Designing an antibody Fv against a Balneolaceae winged helix-turn-helix domain-containing protein

Target sequence: MNSSKKKIQIKQVLDELKQEPATSMMLSIRTGILRCNCTRYLNKLEGQGRVTVTKEDKCAVTGYTAKYYSAKPEHFPPETQSNLFGPQRCQV

Starting Fv, numbered sequentially along each chain: VH: EVKLLESGGGLVQPGGSQKLSCAASGFTFSKYYMSWVRQAPGKGLEWIGEISPDSSSINYTPSLKDKFIISRDNAKNTLYLQMSKVRSEDTALYYCARKNHLGLAYWGQGTTLTVSS VL: DIVMTQAAFSNPVTLGTSASISCRSSKSLEDDDGIELLYWYLQKPGQSPQLLIYQASNRASGVPDRFSSSGSGTDFTLRISRVEAEDVGVYYCAQALDKLMTFGGGTKLEIK

A model of the two together, with the target as the first chain:
């Protein structure tokens, strides 16, 4: 697959996941991208922290249990580090 | 609260093998990429590698690939680093870290491996 | 292999003034859709590293707004606008393009 086509498809997947969580098969149906490519893109994007798994539940398309992915900010786990800097320590 | 506790360090002979562990708690371990990073005394951080939640993708710094094996046991909430043919330059503090959409946001305190020479 | 280059030391700074730390990569860190996969970490003396900046410009939770980061492609800069004593430590940039991660050599921030 050439670089331009891959860029377009990854952007399509991200745009779908910014709207609603989806499984790889749901993404394939919605975008027309081959499911095997959706799976590869999801693995890349998950490894980069750009999508997250929200649940494992029955896929709306296949009926089998699958991972639902999302790129919505509110679906990512909150990140809290130890207080590293001044005034926050004093407030404790 | 997220906690990562490394263990299995200590003194080893050159040419030997060692297995480090990282016990995880306070989060759903099976959902996260996990990483190993080391720091030799007085030196910078060196990324060793990462493992995906289901172990389907394991990536290493190329120069370290033949030396280290990363694995995980999701039933035990434990990350592992198997080391072989250790040398004096493997003396370092070994950290485990949880990867998320923000990068390596949670780190353990590390376990020290000392390779005698 | 992507090489991340940092100077080992910043110029010592006076408390309350600005500091800048540079990071250069041997290859563009822009991913397929324009996101810059560049990260900054701080290791305070005797502590584990902690994430400061993700994806080139976003502050991690709990990081004060006096920390900011700019740059794109191969050249990136971390700025600290009002340096405080607690900012002392070693600052590492890191790339996370294409399944591999590489840290820079680290830049030590020193106070005059």
């Amino acid at each position: 697959m050439n670089s331009s086509k891959k860029k377009i498809q990854i952007k399509q997947v991200l745009d779908e996941l910014k709207q609603e969580p989806a499984t790889s098969m749901m993404l394939s149906i919605r975008t027309g991208i081959l499911r095997c490519n959706c799976t590869r893109y999801l693995n890349k994007l998950e490894g980069q922290g750009r999508v997250t798994v929200t649940k494992e539940d029955k896929c709306a398309v296949t009926g089998y249990t699958a991972k639902y992915y999302s790129a919505k900010p509110e679906h990512f786990p909150p990140e809290t580090q130890s207080n590293l800097f001044g005034p926050q320590r004093c407030q404790v | 609260e997220v906690k990562l506790l490394e263990s299995g360090g200590g003194l080893v002979q050159p040419g030997g093998s060692q297995k480090l562990s990282c016990a995880a708690s306070g989060f759903t371990f099976s959902k996260y990429y996990m990483s190993w990073v080391r720091q030799a005394p007085g030196k910078g951080l060196e990324w060793i590698g990462e493992i995906s939640p289901d172990s389907s993708s394991i990536n290493y710094t190329p120069s370290l690939k033949d030396k280290f094996i990363i694995s995980r046991d999701n039933a035990k909430n434990t990350l592992y680093l198997q080391m072989s043919k250790v040398r004096s330059e493997d003396t370092a503090l070994y950290y485990c870290a949880r990867k998320n959409h923000l990068g390596l946001a949670y780190w353990g305190q590390g376990t020290t491996l000392t390779v005698s020479s | 292999d992507i090489v991340m280059t940092q100077a080992a030391f910043s110029n010592p700074v006076t408390l309350g003034t600005s500091a800048s730390i540079s990071c250069r990569s041997s290859k563009s860190l822009e991913d397929d859709d324009g996101i810059e996969l560049l990260y900054w970490y701080l290791q305070k003396p005797g502590q584990s590293p902690q994430l400061l900046i993700y994806q080139a410009s976003n502050r991690a939770s709990g990081v004060p707004d006096r920390f900011s980061s700019s740059g794109s492609g191969t050249d990136f800069t971390l700025r600290i606008s009002r340096v405080e004593a607690e900012d002392v430590g070693v600052y590492y940039c890191a790339q996370a393009l294409d399944k591999l991660m590489t840290f820079g050599g680290g830049t030590k921030l020193e106070i005059k």

All structures and binding effects described here are predicted by computation, and none is an experimental measurement.

1. Q: What does heavy-chain Y32W, in CDR-H1, do to the starting design? A: It ranks lower, so the starting design remains the parent, the best so far on which each round builds. Tryptophan offers a larger aromatic surface than tyrosine, but neither version has a reliable pose on the target, so contacts cannot explain the drop.

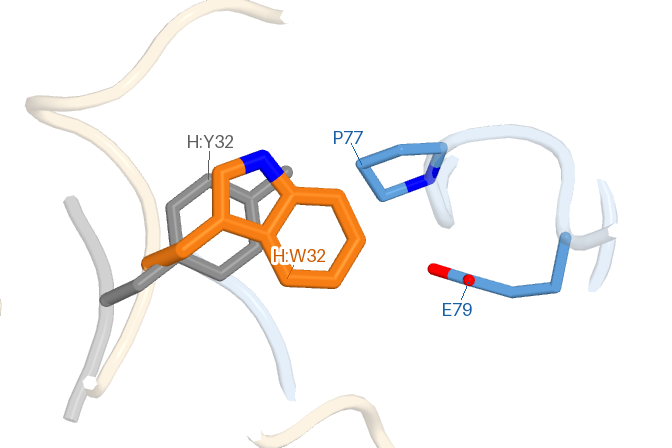
Heavy-chain Y32W near target Pro77 and Glu79, with the old side chain gray, the new one orange and target residues blue. Throughout, dashed lines are the polar contacts of just the one model drawn; a bond that most other predictions lack is treated as absent in the text.

2. Q: How does the neighbouring heavy-chain replacement Y33Q fare? A: It is predicted to impair binding and is discarded. A flexible amide takes the place of an aromatic ring, and the Fv's placement stays uncertain.

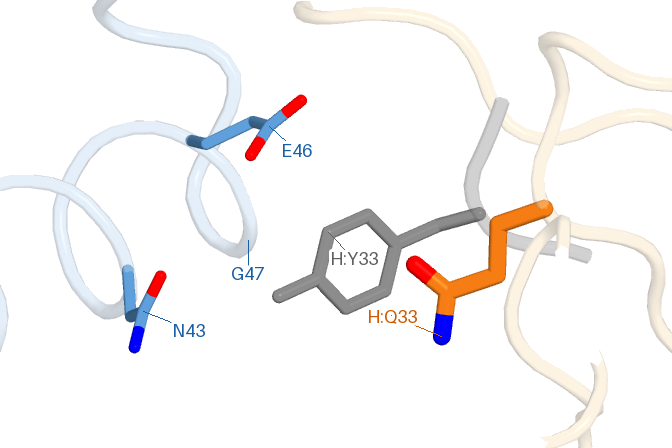
Heavy-chain Y33Q with target Asn43, Glu46 and Gly47.

3. Q: And heavy-chain Y33I, with a branched hydrophobic side chain at the same position? A: This also ranks below the parent, which is retained. There is still no dependable pose, but two unlike substitutes falling short suggests that the tyrosine itself is useful.

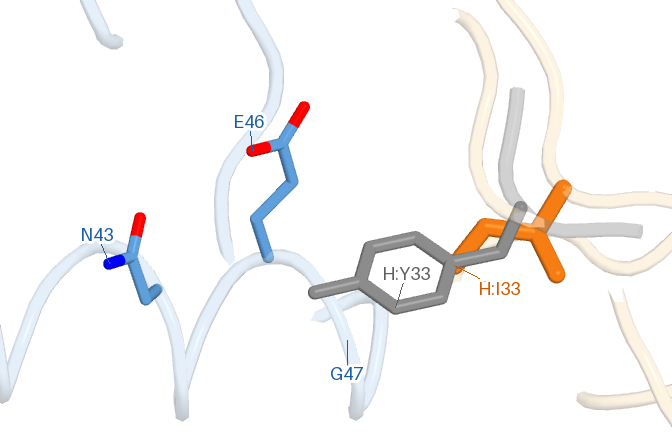
Heavy-chain Y33I with target Asn43, Glu46 and Gly47.

4. Q: What follows from heavy-chain Y106F, at the end of CDR-H3? A: The ranking is essentially unchanged, and the parent stays. Only a hydroxyl is removed, and it appears to matter little while the complex is so poorly defined.

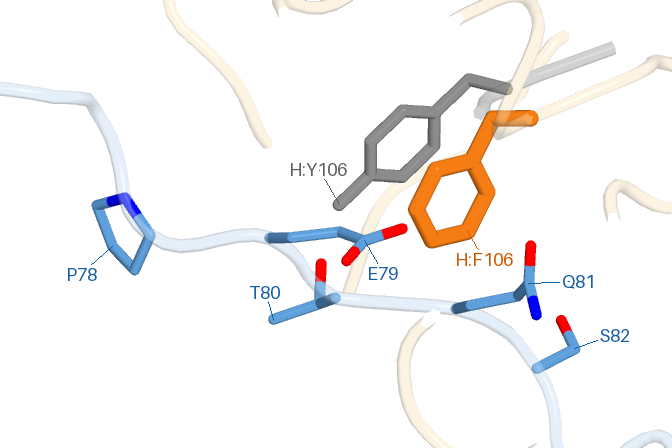
Heavy-chain Y106F beside target Pro78 through Ser82.

5. Q: What is the effect of heavy-chain K99V, near the start of CDR-H3? A: Predicted affinity decreases, and Lys99 is kept. Valine removes both length and positive charge, and without a trustworthy pose the two cannot be told apart.

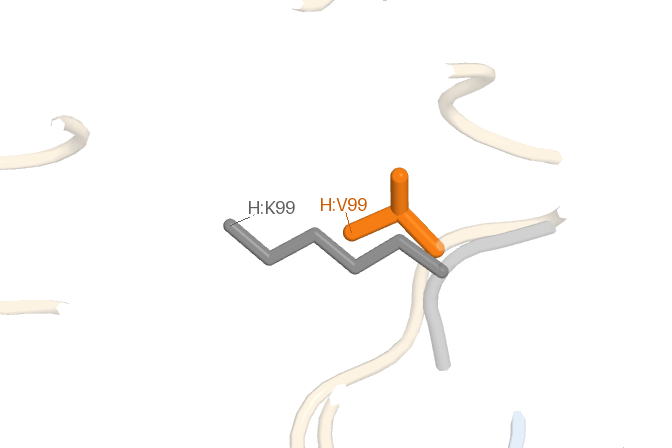
Heavy-chain K99V, with the old binder laid onto the new pose and no target residue close enough to draw.

6. Q: How does light-chain D33V, in CDR-L1, compare with the parent? A: It ranks lower and is set aside. A carboxylate gives way to a nonpolar group, but the model again settles on no binding mode that would show why this matters.

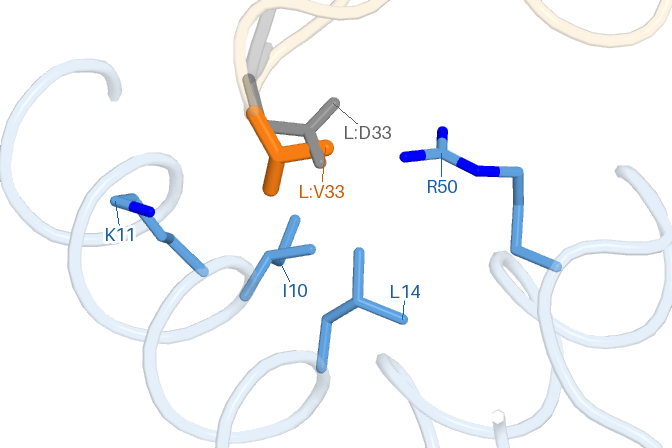
Light-chain D33V with target Ile10, Lys11, Leu14 and Arg50.

7. Q: What happens with heavy-chain H101F, in the middle of CDR-H3? A: The model predicts impaired binding, so the parent is unchanged. Phenylalanine keeps a ring but lacks histidine's hydrogen-bonding nitrogens. The pose remains unresolved, leaving the cause open.

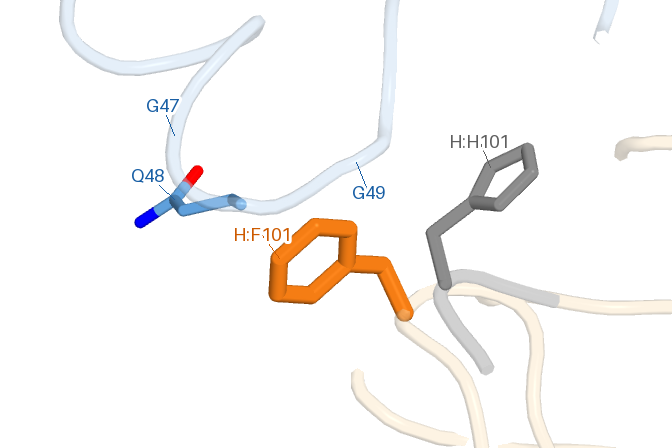
Heavy-chain H101F near target Gly47, Gln48 and Gly49, with the old binder laid onto the new pose.

8. Q: What comes of heavy-chain N100F/Y106R, both in CDR-H3? A: The modelled interface improves, and this design becomes the parent. A well-defined pose now appears. Heavy-chain Arg106 lies against target Glu79, forms a salt bridge with it and hydrogen-bonds to the backbone of Thr80, while heavy-chain Phe100 only grazes target Gln48, Gly49 and Glu79. A positive side chain plausibly suits this acidic spot on the target loop, but the replacements arrive together, so neither can take the credit alone.

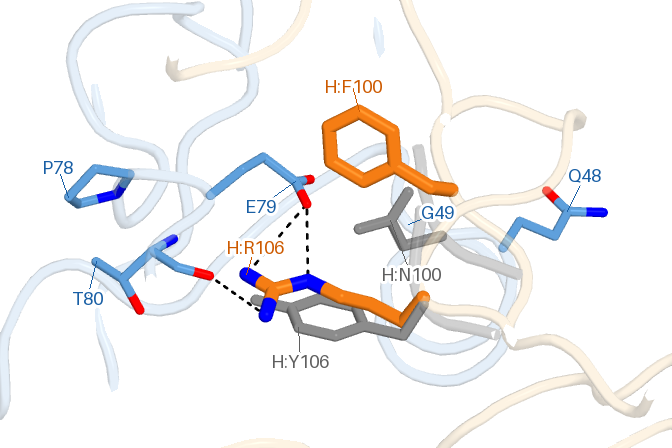
Heavy-chain N100F/Y106R with target Gln48, Gly49, Pro78, Glu79 and Thr80, the old binder laid onto the new pose.

9. Q: How does the new parent respond to heavy-chain Y32L/K99S, spanning CDR-H1 and CDR-H3? A: Predicted affinity decreases sharply, and both replacements are dropped. In the parent, heavy-chain Tyr32 rests on target Gly47 and heavy-chain Lys99 on Gln48, at the end of a target helix. The variant has no reliable pose. Smaller side chains may leave that helix end poorly covered, though either change could be responsible.

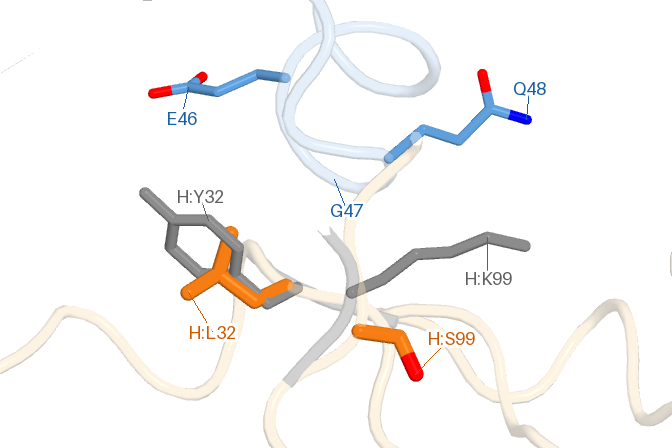
Heavy-chain Y32L/K99S with target Glu46, Gly47 and Gln48, the variant laid onto the earlier design's pose.

10. Q: What about heavy-chain Y33R/H101N, in the same two loops? A: The variant ranks far lower, and the parent stands. Heavy-chain Tyr33 packs against target Gly47 and Gln48, with a backbone hydrogen bond to Gly47. Heavy-chain His101 bonds backbone to backbone with target Gln48 and Gly49 and touches Phe76. After the changes, the pose is no longer dependable. Backbone bonds need precise positioning, which either replacement might disturb.

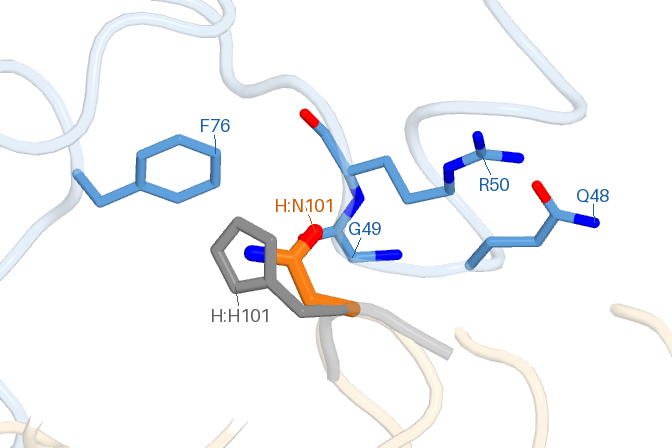
Heavy-chain H101N with target Gln48, Gly49, Arg50 and Phe76, the variant laid onto the earlier design's pose.

11. Q: How does heavy-chain K99Y fare on its own? A: The modelled interface deteriorates severely, so Lys99 stays. Lysine lies along target Gln48, whereas tyrosine yields no clear pose. Since small valine also ranks lower, the site seems to favor lysine's slender, flexible chain or its charge over mere bulk.

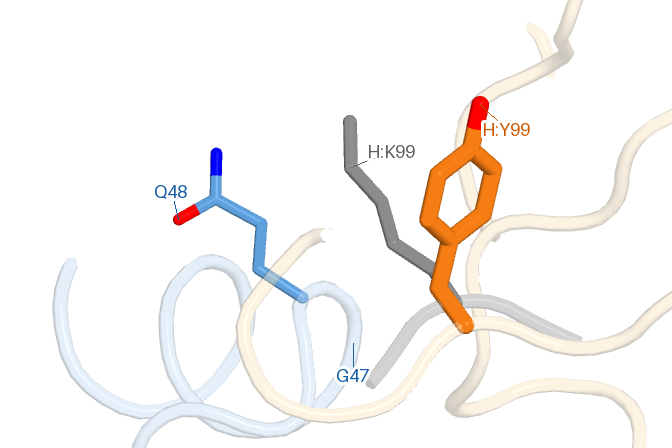
Heavy-chain K99Y with target Gly47 and Gln48, the variant laid onto the earlier design's pose.

12. Q: What results from heavy-chain F100V with light-chain D33L? A: The pair is predicted to impair binding greatly and is not kept. In the parent, heavy-chain Phe100 makes only glancing contact, while light-chain Asp33 packs against target Lys11, on a helix, and forms a salt bridge with it. The variant cannot be placed with confidence. Leucine cannot pair with a charge, which fits the result for D33V, but losing the phenyl ring may contribute too.

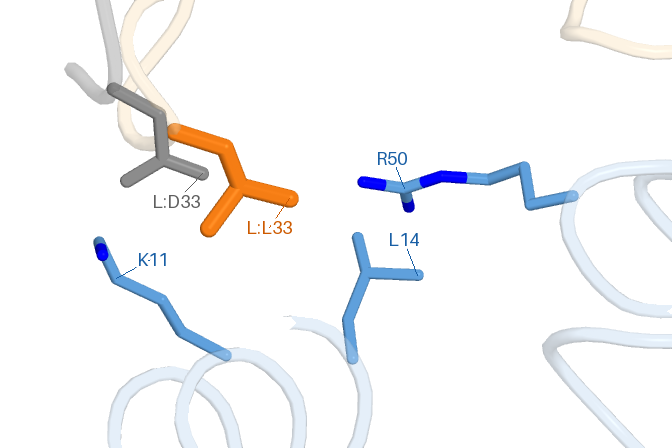
Light-chain D33L with target Lys11, Leu14 and Arg50, the variant laid onto the earlier design's pose.

13. Q: What does heavy-chain L102I, an exchange of isomers in CDR-H3, do? A: It ranks far below the parent, which is retained. Heavy-chain Leu102 packs against target Gln48 and Arg50 and makes a backbone hydrogen bond with Gln48. With isoleucine the pose becomes uncertain. Branching closer to the backbone may hinder the loop shape needed here, so hydrophobicity alone seems insufficient.

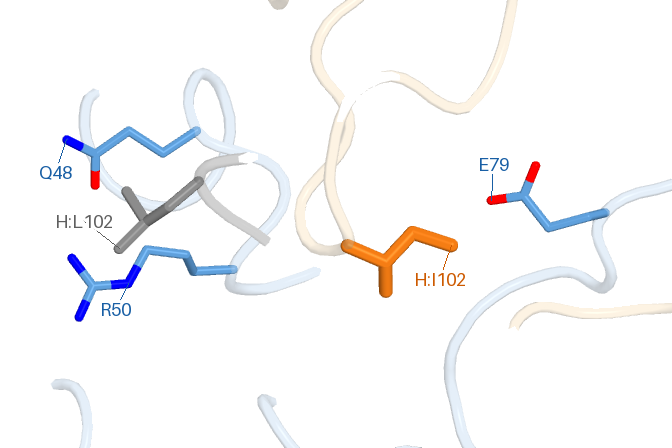
Heavy-chain L102I with target Gln48, Arg50 and Glu79, the variant laid onto the earlier design's pose.

14. Q: What is the outcome of heavy-chain H101Q? A: Predicted affinity increases greatly, making this the new parent. Glutamine keeps histidine's backbone bonds with target Gln48 and Gly49, gives up the contact with Phe76 and adds a side-chain hydrogen bond to the Gly49 backbone. A long, flexible amide probably suits this exposed main chain. Phenylalanine cannot make such a bond, and the shorter asparagine, tried only alongside Y33R, may not reach.

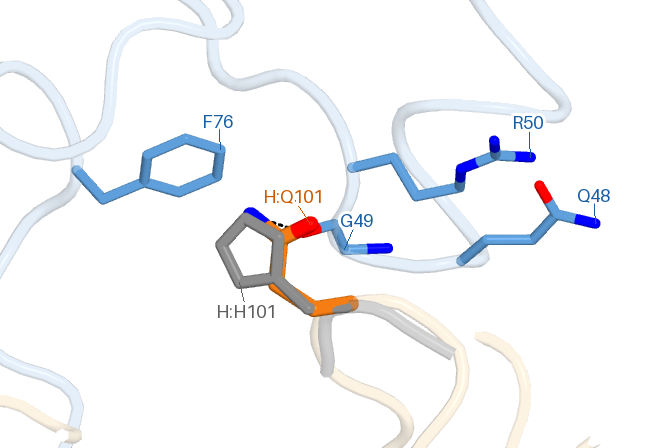
Heavy-chain H101Q with target Gln48, Gly49, Arg50 and Phe76.

15. Q: Where does heavy-chain K99T/L102E, within CDR-H3, leave the design? A: It ranks much lower, and neither replacement is carried forward. Heavy-chain Lys99 and Leu102 both lean on target Gln48 in the parent, and the variant lacks a credible pose. Glutamate might in principle pair with target Arg50, but any such benefit seems outweighed by giving up two side chains that fit this patch. Their separate effects are unknown.

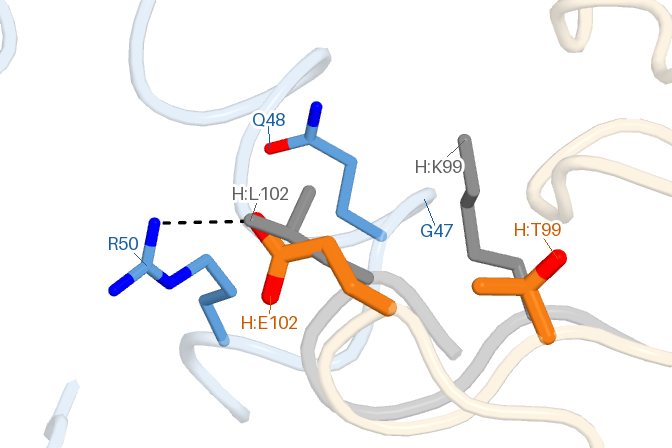
Heavy-chain K99T/L102E with target Gly47, Gln48 and Arg50.

16. Q: What happens when heavy-chain Q101A trims the side chain to a methyl group? A: The modelled interface deteriorates markedly, so Gln101 remains. The backbone bonds with target Gln48 and Gly49 survive, but the side-chain bond to Gly49 disappears. Farther away, light-chain Leu42 loses contact with target Phe85, and light-chain Ser61 loses its hydrogen bond to the backbone of target Glu79. The glutamine therefore appears to add something beyond main-chain pairing, perhaps steadying the whole orientation.

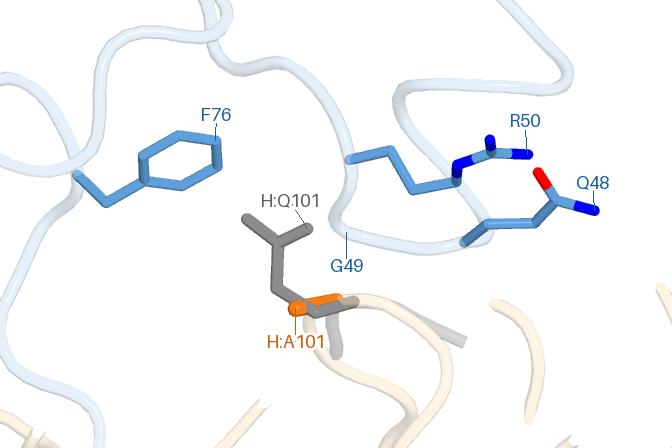
Heavy-chain Q101A with target Gln48, Gly49, Arg50 and Phe76.

17. Q: How does heavy-chain A105G, late in CDR-H3, perform? A: It is predicted to improve binding and joins the parent. Alanine and glycine alike only brush target Glu79. However, the backbone of neighbouring heavy-chain Arg106 gains a hydrogen bond to Glu79, while light-chain Ser61 loses its bond to that residue's backbone. Glycine's flexibility may let the loop settle more closely around the glutamate, though this exchange of bonds does not fully explain the gain.

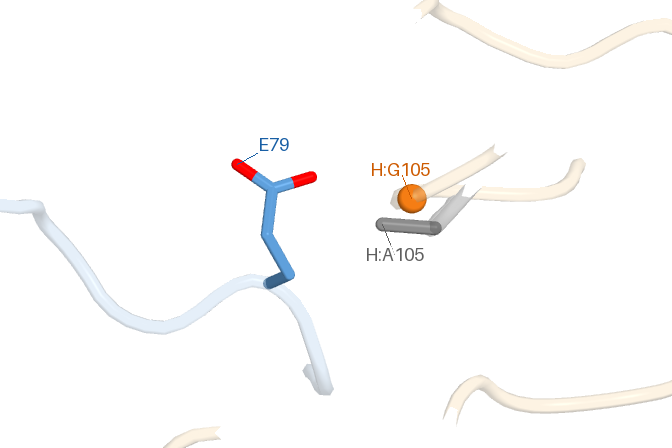
Heavy-chain A105G with target Glu79.

18. Q: What does heavy-chain L102P do to this CDR-H3? A: Predicted affinity decreases steeply, and Leu102 is retained. Proline still touches target Arg50 but loses both the packing and the backbone hydrogen bond with Gln48. A new contact between heavy-chain Phe100 and target Gly49 does not compensate. Proline has no backbone NH to donate and stiffens the loop, so, as with isoleucine, altered main-chain geometry is a likely problem.

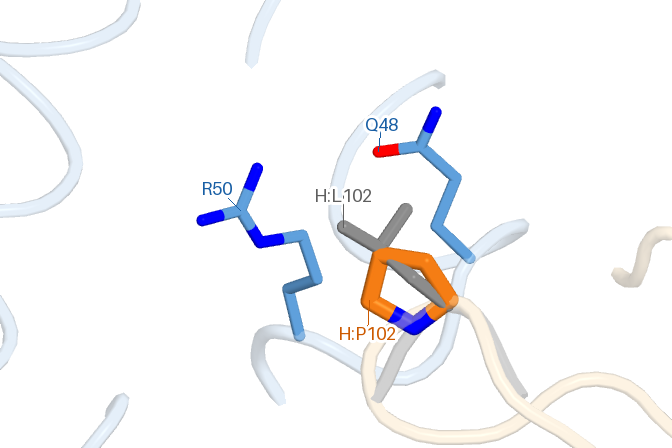
Heavy-chain L102P with target Gln48 and Arg50.

The best design overall comes from round 17 and carries heavy-chain N100F/H101Q/A105G/Y106R. It ranks far above the start and has a confidently predicted interface.

Final sequence: VH: EVKLLESGGGLVQPGGSQKLSCAASGFTFSKYYMSWVRQAPGKGLEWIGEISPDSSSINYTPSLKDKFIISRDNAKNTLYLQMSKVRSEDTALYYCARKFQLGLGRWGQGTTLTVSS VL: DIVMTQAAFSNPVTLGTSASISCRSSKSLEDDDGIELLYWYLQKPGQSPQLLIYQASNRASGVPDRFSSSGSGTDFTLRISRVEAEDVGVYYCAQALDKLMTFGGGTKLEIK

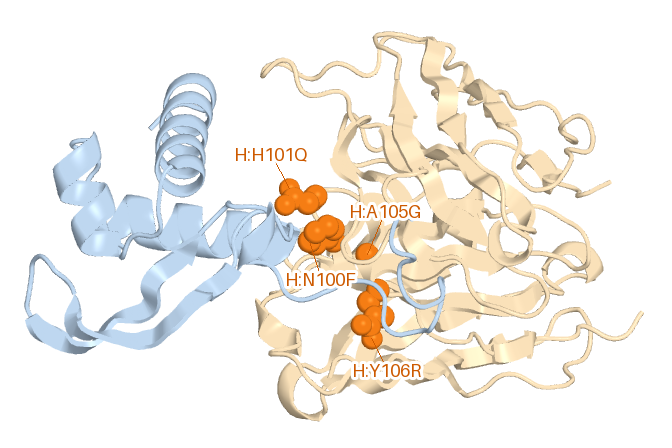
The final complex, with the target pale blue, the binder pale orange and side chains that differ from the start as orange spheres.

What does this target want from a binder? The predictions favor backbone pairing with target Gly47 through Gly49, where a helix gives way to a loop. Heavy-chain Lys31, Tyr33, Gln101 and Leu102 supply those bonds, and Tyr32, Tyr33, Lys99 and Leu102 pack around them. The preferred side chains are tyrosines at 32 and 33, lysine at 99, leucine at 102 and glutamine at 101, although the glutamine's side-chain bond is not seen in the final model.

Around target Glu79, the predictions favor positive residues and a flexible glycine at heavy-chain 105. In the final model, heavy-chain Arg98 provides the salt bridge, Arg106 hydrogen-bonds with Glu79 and packs against Gln81, and Phe100 lies against Phe76 and Glu79. Acidic CDR-L1 residues suit the target's lysines, with light-chain Asp32 pairing with Lys7 and Asp33 resting on Lys11. Target Phe85 is cradled by light-chain framework residues including Leu52, Val63, Pro64 and Phe67, a largely hydrophobic patch that no round alters.

The predictions argue against replacing the CDR-H1 tyrosines or heavy-chain Lys99, putting alanine or phenylalanine at heavy-chain 101, using isoleucine or proline at heavy-chain 102, and making light-chain Asp33 hydrophobic.